# Nanobody variants against a DUF72 domain-containing protein

A glutamine on a helix of the target, a DUF72 domain-containing protein from Myxococcota, lay at the centre of the modelled site. The starting nanobody's CDR3 surrounded it with hydrophobic side chains and backbone hydrogen bonds, while CDR1 and CDR2 met a nearby proline and its charged neighbours. All structures and outcomes here were computed, and none was measured in an assay.

Target sequence: MPATLGLLLSPHDARARRPPDERVGVVLVERTLFDPPRAAAAKRWAPQLRRAFPSARLVPYAWHLVSHGPEERMRERTTRTLSGPPHLFGGLQRSPQTEQAWEVTRLCAEAMEADAIVLRTPPSVTPGALGRGRIRAFVEARRAEGLGVIWEPEGLWEPLDAAALAKQCGATLLWPAFTGGRAIHEDGREGLVPAGAWLRVDGAGAKRGIHGGHVDELLDHLDLEPDATIVFAGPRARGNLGQLAEALAI

Starting nanobody: DVQLVESGGGLVQPGGSLRLSCAASGFTVIVVVMGWFRQAPGKEREFIGAITVRSGDTWYAYSEKGRFTISRDNSKNTLYLQMNSLRPEDTAVYYCAAWAIDPDLGALYNYWGQGTLVTVSS

In silico complex, binder last:
């Protein structure tokens, strides 16, 4: 099975014109984390993304009102009118407000014909029993709806603890390569991320580019997991993807 | 808009049962959650529980002791609250609520019924 190359598409990149790129097999749509489009706009937007990335699965993020509370200060990045007490949004808590936010996300996923969504959890959703329970409940509910969950934790998660929870609840972990900590796989070889996790690659240094050493490490990881998914993020994501694609002769 | 009309309140003796209904109508928005609150005289409005419209999943306030059950009839667009083993402390005005989204404007709305009085007295 070949590797899947992907892009984390920032809100700024979502507006840019671009030629089609068939090498991209998955697009994580970060705009929906911040400000999901209305249903009619999502139906126009999805074909534009498919034209730009004709081979890609389109995967929206769950809206921040599902996962992020007022202390994460993300409300100013949404254009929607919100009703109800601020403390009932976010945290993966069970509330009418988080259910409203999920339904908005679900409609976007439907318009994109998505088979999965990305859940980014903030540091306030901690590795403790409450945070773990809320993550399990969220994933269980999405799986009951026929949606996969790609879980992108922030905060104080250890890579093997996050991987264990993802496996337990049937989610796929999305983990920072290079900066997130390495993991020993079953054959004793060291991987850039825990076994079965998707790799997030942000680039390095002030320029945010990758170099030959990074490409070599990604190729070594593909020897370990040939069907890995590698998602490039940041301002150099397309160029960085191109460097790996060139090394893979695709 | 959503209009919510509660019914089924009244006088009941301690230990008795009562079923409240909430009829919902007027759908220019997508109703996502429906739920029940109550407000006793001189107290703040208290959450009882809620149900998701799409999946039928229910959840209840931690203080709820399993005496109350929420259900919904999708064909009649009606929310129910079954109350058993009633006590004088359950005397309150009971409110139906709905949480909805506007798919065109993207706004998150809440709607409230007018309430129905339940009196539990010996």
């Amino acid at each position: 099975m070949p590797a899947t190359l992907g892009l984390l598409l920032s809100p700024h990149d979502a507006r840019a014109r671009r030629p089609p790129d068939e090498r991209v097999g998955v697009v994580l749509v970060e705009r929906t984390l911040f400000d999901p489009p209305r249903a009619a706009a999502a139906k126009r937007w999805a074909p534009q993304l498919r034209r730009a990335f004709p081979s890609a699965r389109l995967v929206p993020y769950a809206w921040h009102l599902v996962s992020h509370g007022p202390e994460e200060r993300m409300r100013e990045r949404t254009t929607r009118t919100l009703s109800g007490p601020p403390h009932l949004f976010g945290g993966l808590q069970r509330s009418p407000q988080t259910e409203q936010a999920w339904e908005v996300t679900r409609l976007c996923a439907e318009a994109m014909e998505a088979d999965a969504i990305v859940l980014r959890t903030p540091p306030s959703v901690t590795p403790g029993a409450l945070g773990r329970g809320r993550i399990r409940a969220f994933v269980e509910a999405r799986r009951a709806e026929g949606l996969g969950v790609i879980w992108e934790p922030e905060g104080l998660w250890e890579p093997l603890d996050a991987a264990a929870l993802a496996k337990q609840c049937g989610a796929t972990l999305l983990w920072p390569a290079f900066t997130g900590g390495r993991a020993i796989h079953e054959d004793g070889r060291e991987g850039l991320v825990p076994a079965g996790a998707w790799l997030r690659v942000d680039g390095a240094g002030a320029k945010r580019g990758i170099h030959g050493g990074h490409v070599d490490e990604l190729l070594d990881h593909l020897d370990l997991e040939p069907d890995a998914t590698i998602v490039f993020a940041g301002p150099r994501a397309r160029g960085n993807l191109g460097q790996l694609a060139e090394a893979l002769a695709i | 808009d959503v209009q919510l009309v509660e019914s089924g309140g009244g006088l009941v003796q301690p230990g008795g049962s009562l079923r409240l209904s909430c009829a919902a109508s007027g759908f220019t928005v997508i109703v996502v959650v429906m739920g029940w609150f109550r407000q006793a005289p001189g107290k703040e409005r208290e959450f009882i529980g809620a149900i998701t419209v799409r999946s039928g999943d229910t959840w209840y306030a931690y203080s709820e002791k399993g005496r109350f059950t929420i259900s919904r009839d999708n064909s009649k667009n009606t929310l129910y609250l079954q109350m058993n083993s009633l006590r004088p402390e359950d005397t309150a005005v009971y409110y139906c609520a709905a949480w909805a989204i506007d798919p065109d404007l993207g706004a998150l709305y809440n709607y409230w019924g007018q309430g129905t009085l339940v009196t539990v007295s010996s």

Numbering is sequential along each chain and follows no antibody scheme. Target residues are marked as such, and all others belong to the nanobody. Each design was compared with the template, the best sequence up to that point.

1. W99L/G106D/L108Y altered CDR3, where W99 lay against target P96 and Q100, the G106 backbone bonded to target R80, and L108 rested on target W63, L82 and Q100. The design was predicted to underperform the template by a wide margin. It could not be placed reliably, so crowding by the larger tyrosine was only one possible cause.

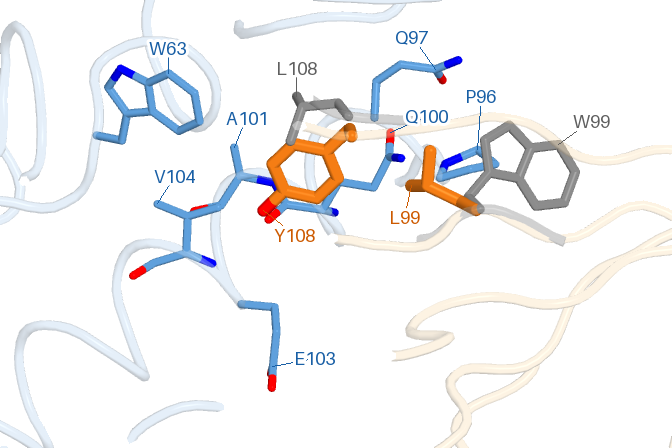
L108Y and W99L laid onto the template's pose near target W63, P96 and Q100, with old side chains gray, new ones orange and target residues blue. The close-ups each come from a single predicted structure, whose polar contacts are dashed; some don't hold up in repeat predictions, and the text doesn't count them.

2. T52L/A100D/N110D replaced a CDR2 threonine touching target E99, an alanine whose backbone bonded to target Q100, and an asparagine grazing target S83 and G84. These mutations sharply lowered predicted binding. No dependable pose emerged, but the added carboxylates may have suited poorly a helix bearing target E99 and E103.

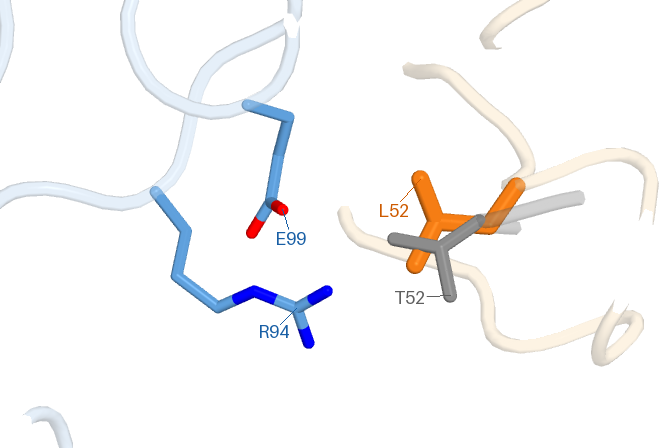
T52L beside target R94 and E99.

3. In I30T/T52K/I101K, the original I30 skimmed target E103 and L107, T52 met target E99, and I101 covered target Q100, E103 and V104. The result was a steep decline in predicted binding, with the pose unresolved. Despite the nearby glutamates, lysine may have been a poor substitute for compact side chains that packed against the helix.

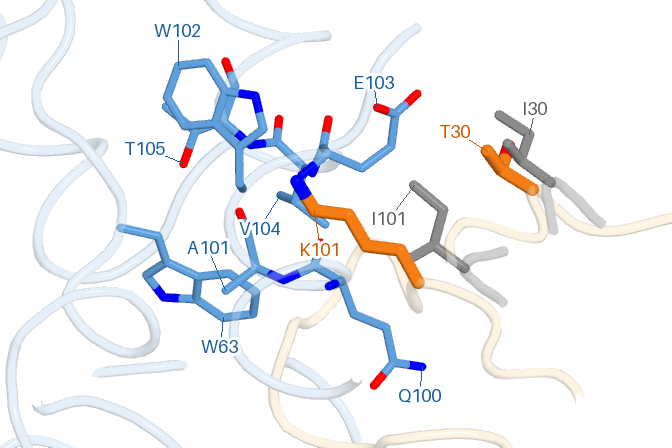
I101K and I30T laid onto the template's pose near target Q100, E103 and V104.

4. D57T/L108V/N110S changed the salt-bridge partner of target R94, the leucine against target W63, and the asparagine near target S83. The design fell far short of the template in predicted binding and had no trustworthy pose. Loss of the charge pair or valine's shorter reach could have contributed.

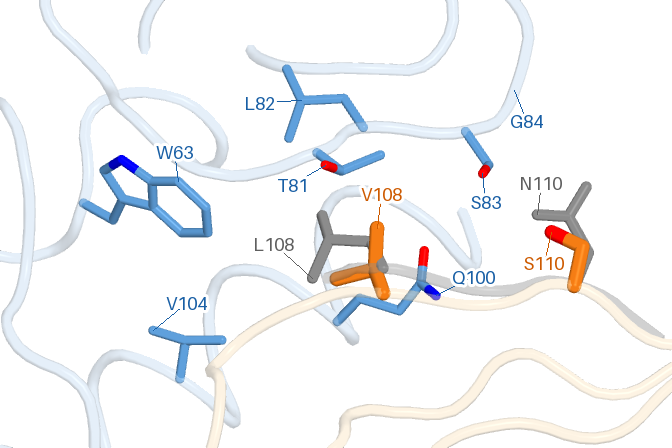
L108V and N110S laid onto the template's pose near target W63, L82, S83 and Q100.

5. V32A/A107F shortened a CDR1 valine lying on target E99 and E103 and enlarged a CDR3 alanine that brushed target T81. Introducing the pair greatly lowered predicted binding. With no reliable structure, lost packing at 32 could not be distinguished from excess bulk at 107.

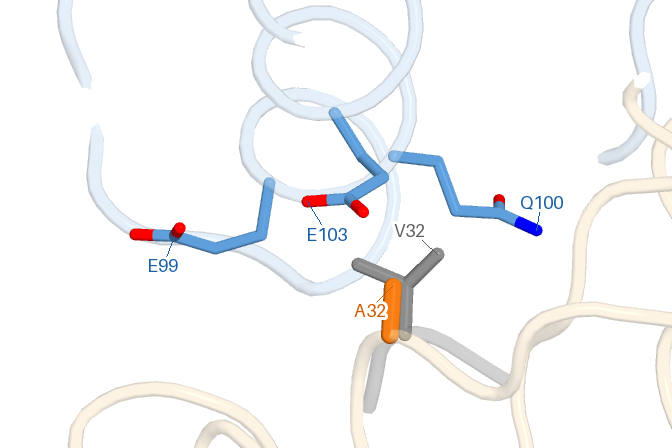
V32A beside target E99, Q100 and E103.

6. A100G/L105F changed CDR3 residues whose backbones bonded to target Q100 and R38, respectively. What followed was an improvement in predicted binding, and this design became the template. G100 kept its bond, while F105 lay against target R38, A39, L107 and C108 and took over from G106 the backbone bond to target R80. D104 gained a backbone bond to target A39, although I101 lost its packing with target Q100. Either the ring's added surface or a resettled loop could explain the gain.

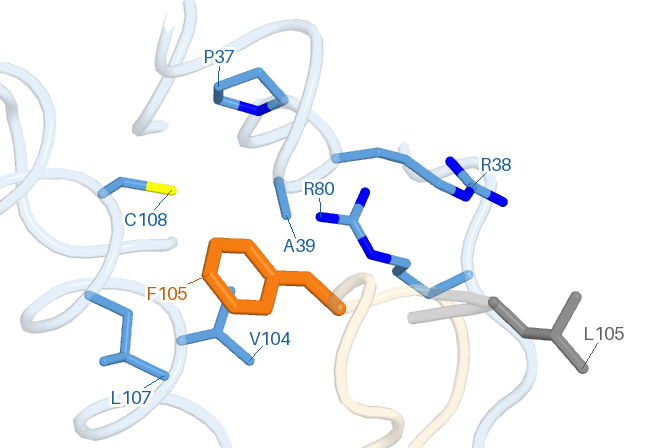
L105F near target R38, A39, L107 and C108, with the previous binder laid onto the new pose.

7. R54N/F105E/Y109H removed that ring, a tyrosine whose backbone bonded to target Q100, and a CDR2 arginine now paired with target E103 and E145. The design underperformed the template in the prediction. N54 made only glancing contact, E105 offered just a backbone bond to target R38, and the bond from D104 to target A39 disappeared. H109 kept its backbone bond, which pointed to the lost salt bridges and packing as likelier causes.

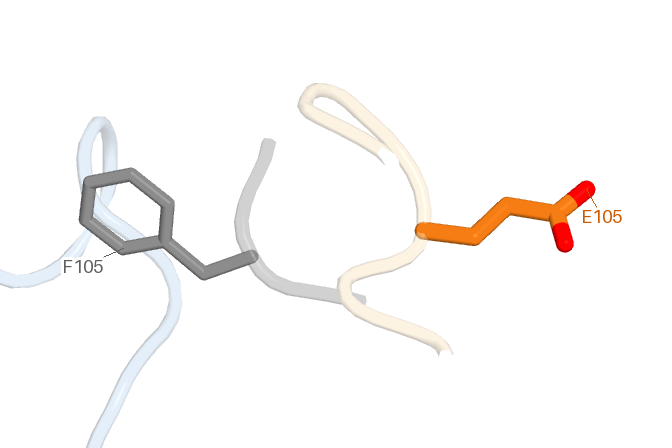
F105E, with the previous binder laid onto the new pose.

8. D57T/W99P replaced an aspartate that only grazed target R94 in this template and the tryptophan over target P96 and Q100. The mutations lowered predicted binding substantially. The pose shifted, P99 retained packing only with target Q100, and L108 lost its backbone bond to target S83. Proline probably covered too little surface and may have distorted the base of CDR3.

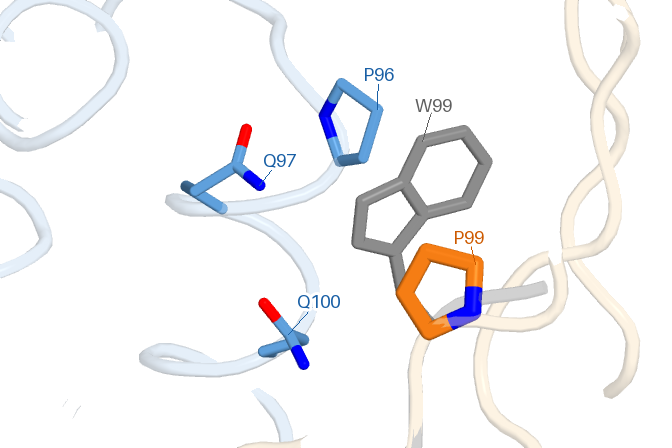
W99P beside target P96, Q97 and Q100.

9. I101M/F105G exchanged the isoleucine on target E103 and V104 and deleted the ring against target R38, A39, L107 and C108. Predicted binding improved, and both mutations were carried forward. M101 extended to target L107, the G105 and G106 backbones bonded to target R80, and D104 settled against target R38, although L108 lost contacts with target T81, L82 and S83. The ring was thus dispensable here, perhaps because methionine and D104 covered part of the surface it vacated.

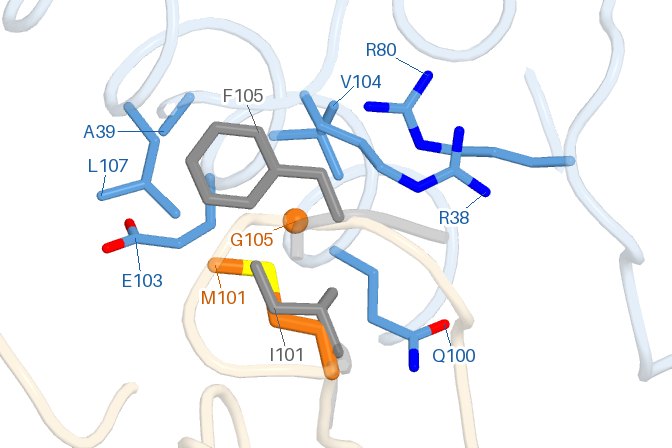
F105G and I101M among target R38, R80, E103, V104 and L107.

10. V33Y/D57Q enlarged a CDR1 valine seated on target P96 and E99 and neutralized the aspartate at the edge of target R94. The design was predicted to perform far below the template. Its placement was uncertain, but tyrosine may have been too large for the space valine occupied.

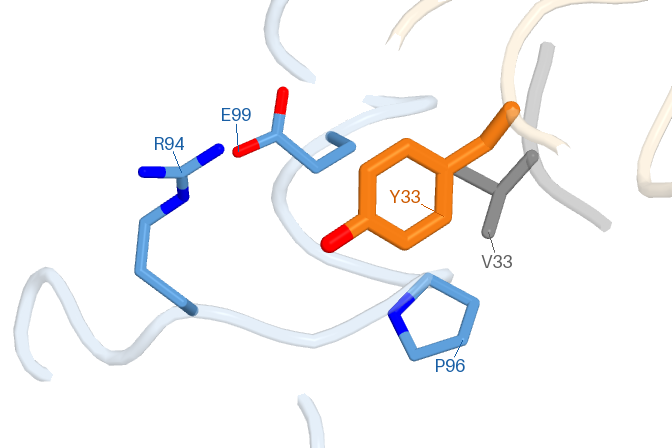
V33Y beside target R94, P96 and E99.

11. W99F/G100A/M101V changed the stretch along the helix, where W99 met target P96 and Q100, G100 bonded to target Q100, and M101 spanned target E103, V104 and L107. These mutations raised predicted binding and entered the template. F99 and A100 preserved their predecessors' contacts, and V101 fitted against target Q100, E103 and V104. I30 now reached target L107 and N110 hydrogen-bonded to target S83 and Q100, while G106 lost its bond to target R80. Smaller side chains at 99 and 101 may have let their neighbours approach more closely.

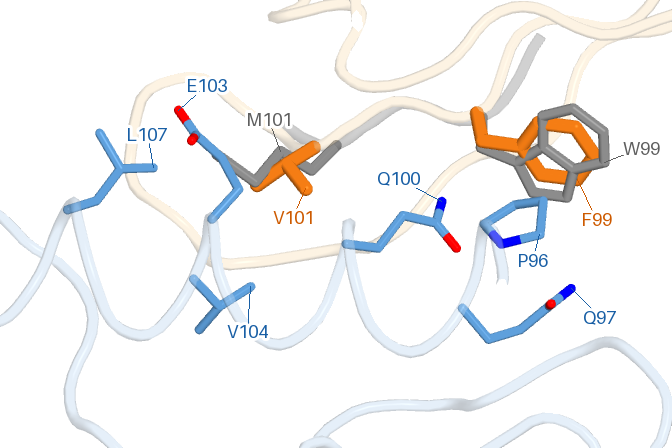
M101V and W99F along target P96, Q100, E103, V104 and L107.

12. P103L/L108I/Y109L replaced a proline skimming target L107, the leucine on target W63 and Q100, and the tyrosine whose backbone bonded to target Q100. There was no appreciable shift in predicted binding, and the template was retained. I108 reproduced leucine's packing, L103 and L109 made only light contact, and T52 lost its packing with target E99. Keeping an aliphatic group of the same size against target W63 may have preserved the fit.

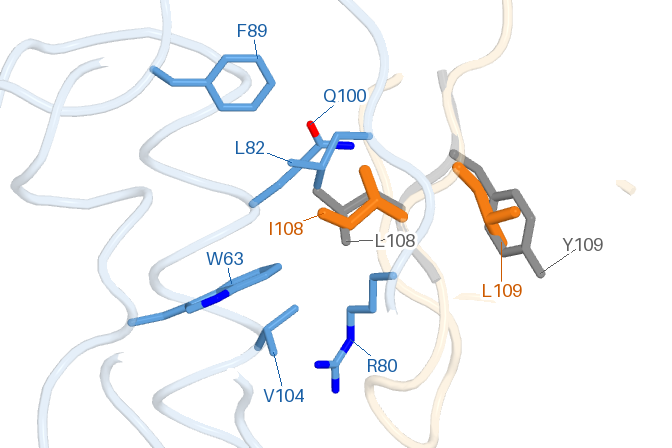
L108I and Y109L near target W63, L82 and Q100.

13. R54Y/G106L removed an arginine that paired with target E103 and lay against target R106, and added a side chain to a glycine bordering target R38 and R80. The design greatly underperformed the template in the prediction. Y54 found no stable partner and T52 lost its packing with target E99, though L106 rested on target R38. The salt bridge may have been worth more than relief from the like charge of target R106, or the loop may have needed glycine's flexibility.

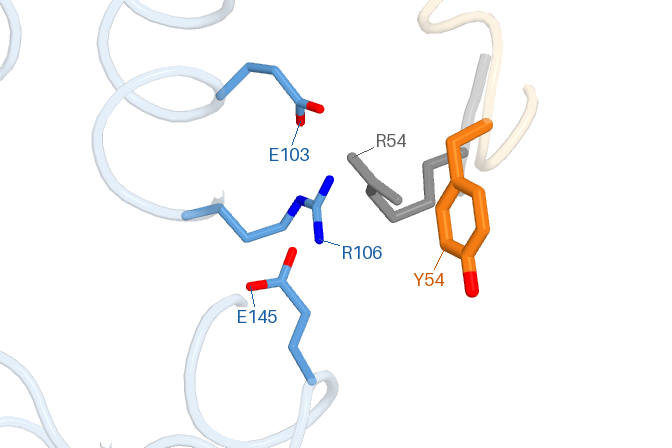
R54Y near target E103, R106 and E145.

14. T52P/D57E/L108I altered the threonine on target E99, the aspartate again paired with target R94, and the leucine on target W63 and Q100. The mutations left predicted binding essentially intact and were not carried forward. P52 merely brushed target R94, E57 exchanged the salt bridge for a backbone hydrogen bond to that arginine, and I108 packed as leucine had. Neither the threonine contact nor the salt bridge appeared indispensable.

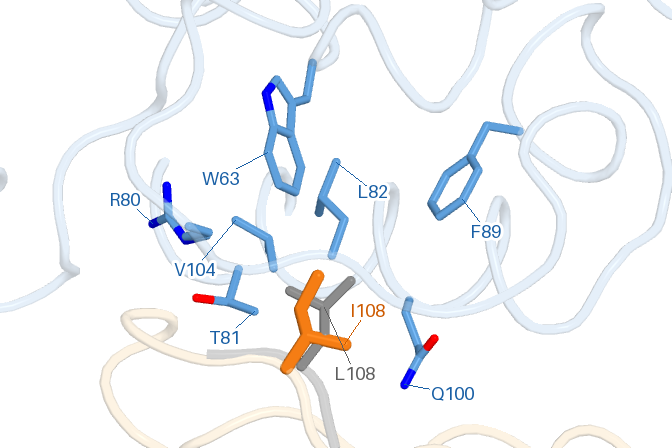
L108I beside target W63, L82, Q100 and V104.

15. V32M/W59K lengthened the valine on target E99 and E103 and replaced the CDR2 tryptophan lying across target R94, S95 and P96. The outcome was a large decline in predicted binding. The nanobody adopted a different pose, with K59 at target S124 and T126 and M32 lacking a consistent partner. Lysine probably could not replace a broad ring, particularly beside an arginine, although methionine may also have contributed.

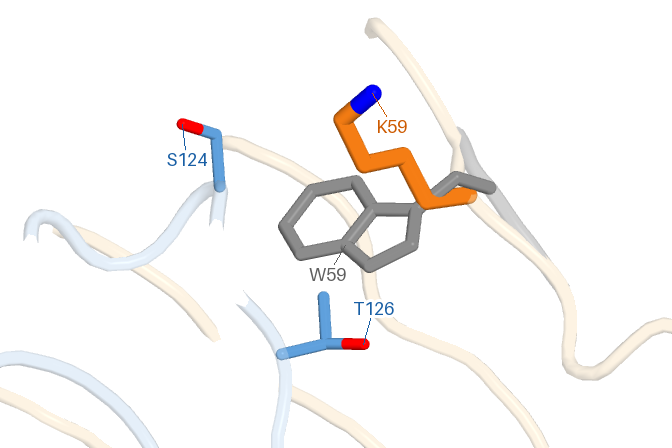
W59K near target S124 and T126, with the previous binder laid onto the new pose.

16. D57G/W59P/D104T removed the salt bridge to target R94, the ring over target R94 to P96, and an aspartate that lay on target R38 and bonded to the backbone of target A39 and A40. The design was predicted to fall well below the template. In a different pose, G57 and P59 made no lasting contact and T104 only grazed target R208. Losing anchors on both sides of the site probably dislodged the nanobody.

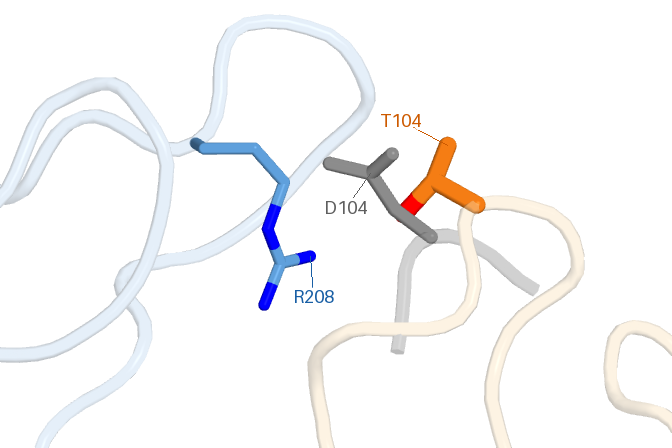
D104T near target R208, with the previous binder laid onto the new pose.

17. F99L/G106Q replaced the ring on target P96 and Q100 and the glycine near target R38 and R80. Introducing them strongly lowered predicted binding. V101 lost its packing with target Q100, yet L99 touched target P96, Q97 and Q100, Q106 engaged target R38 and R80, and F47 and W59 gained contacts. The contacts did not explain the decline.

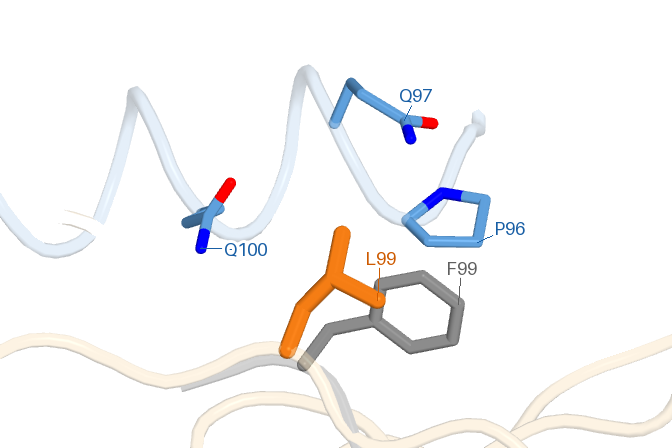
F99L beside target P96, Q97 and Q100.

Design 11 was the best overall. It differed from the start by W99F/I101V/L105G, position 100 having returned to alanine, and it ranked far above the start in predicted binding, with a confidently modelled interface.

Final nanobody: DVQLVESGGGLVQPGGSLRLSCAASGFTVIVVVMGWFRQAPGKEREFIGAITVRSGDTWYAYSEKGRFTISRDNSKNTLYLQMNSLRPEDTAVYYCAAFAVDPDGGALYNYWGQGTLVTVSS

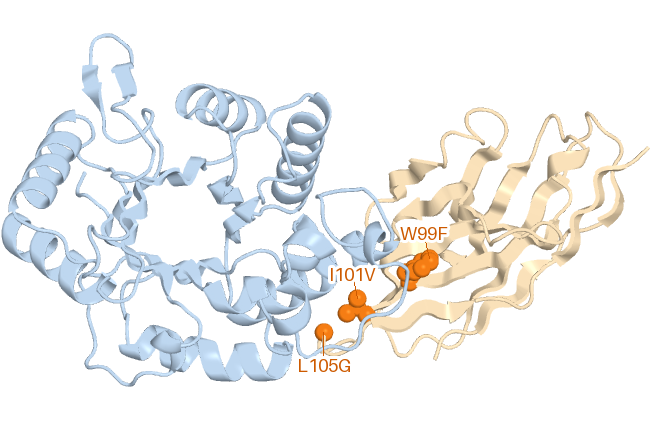
The final complex, with the target pale blue, the binder pale orange and side chains that differ from the start as orange spheres.

The predictions favored a CDR3 fitted closely around target Q100: an aromatic residue at 99, alanine or glycine at 100, an uncharged hydrophobic residue at 101, and leucine or isoleucine at 108 against target W63. In the best design, D104 and N110 added hydrogen bonds, and G105 reached target R80 through its backbone. Elsewhere, the preferred arrangement had valines at 32 and 33 against the helix, W59 over target R94 to P96, R54 opposite target E103, and an acidic residue at 57 near target R94.

The predictions disfavored designs with leucine or proline at 99, charged residues at 100, 101 or 105, long side chains at 52, tyrosine or valine at 108, or any tested replacement of G106. Because mutations always came in groups, these preferences remained inferences about individual positions.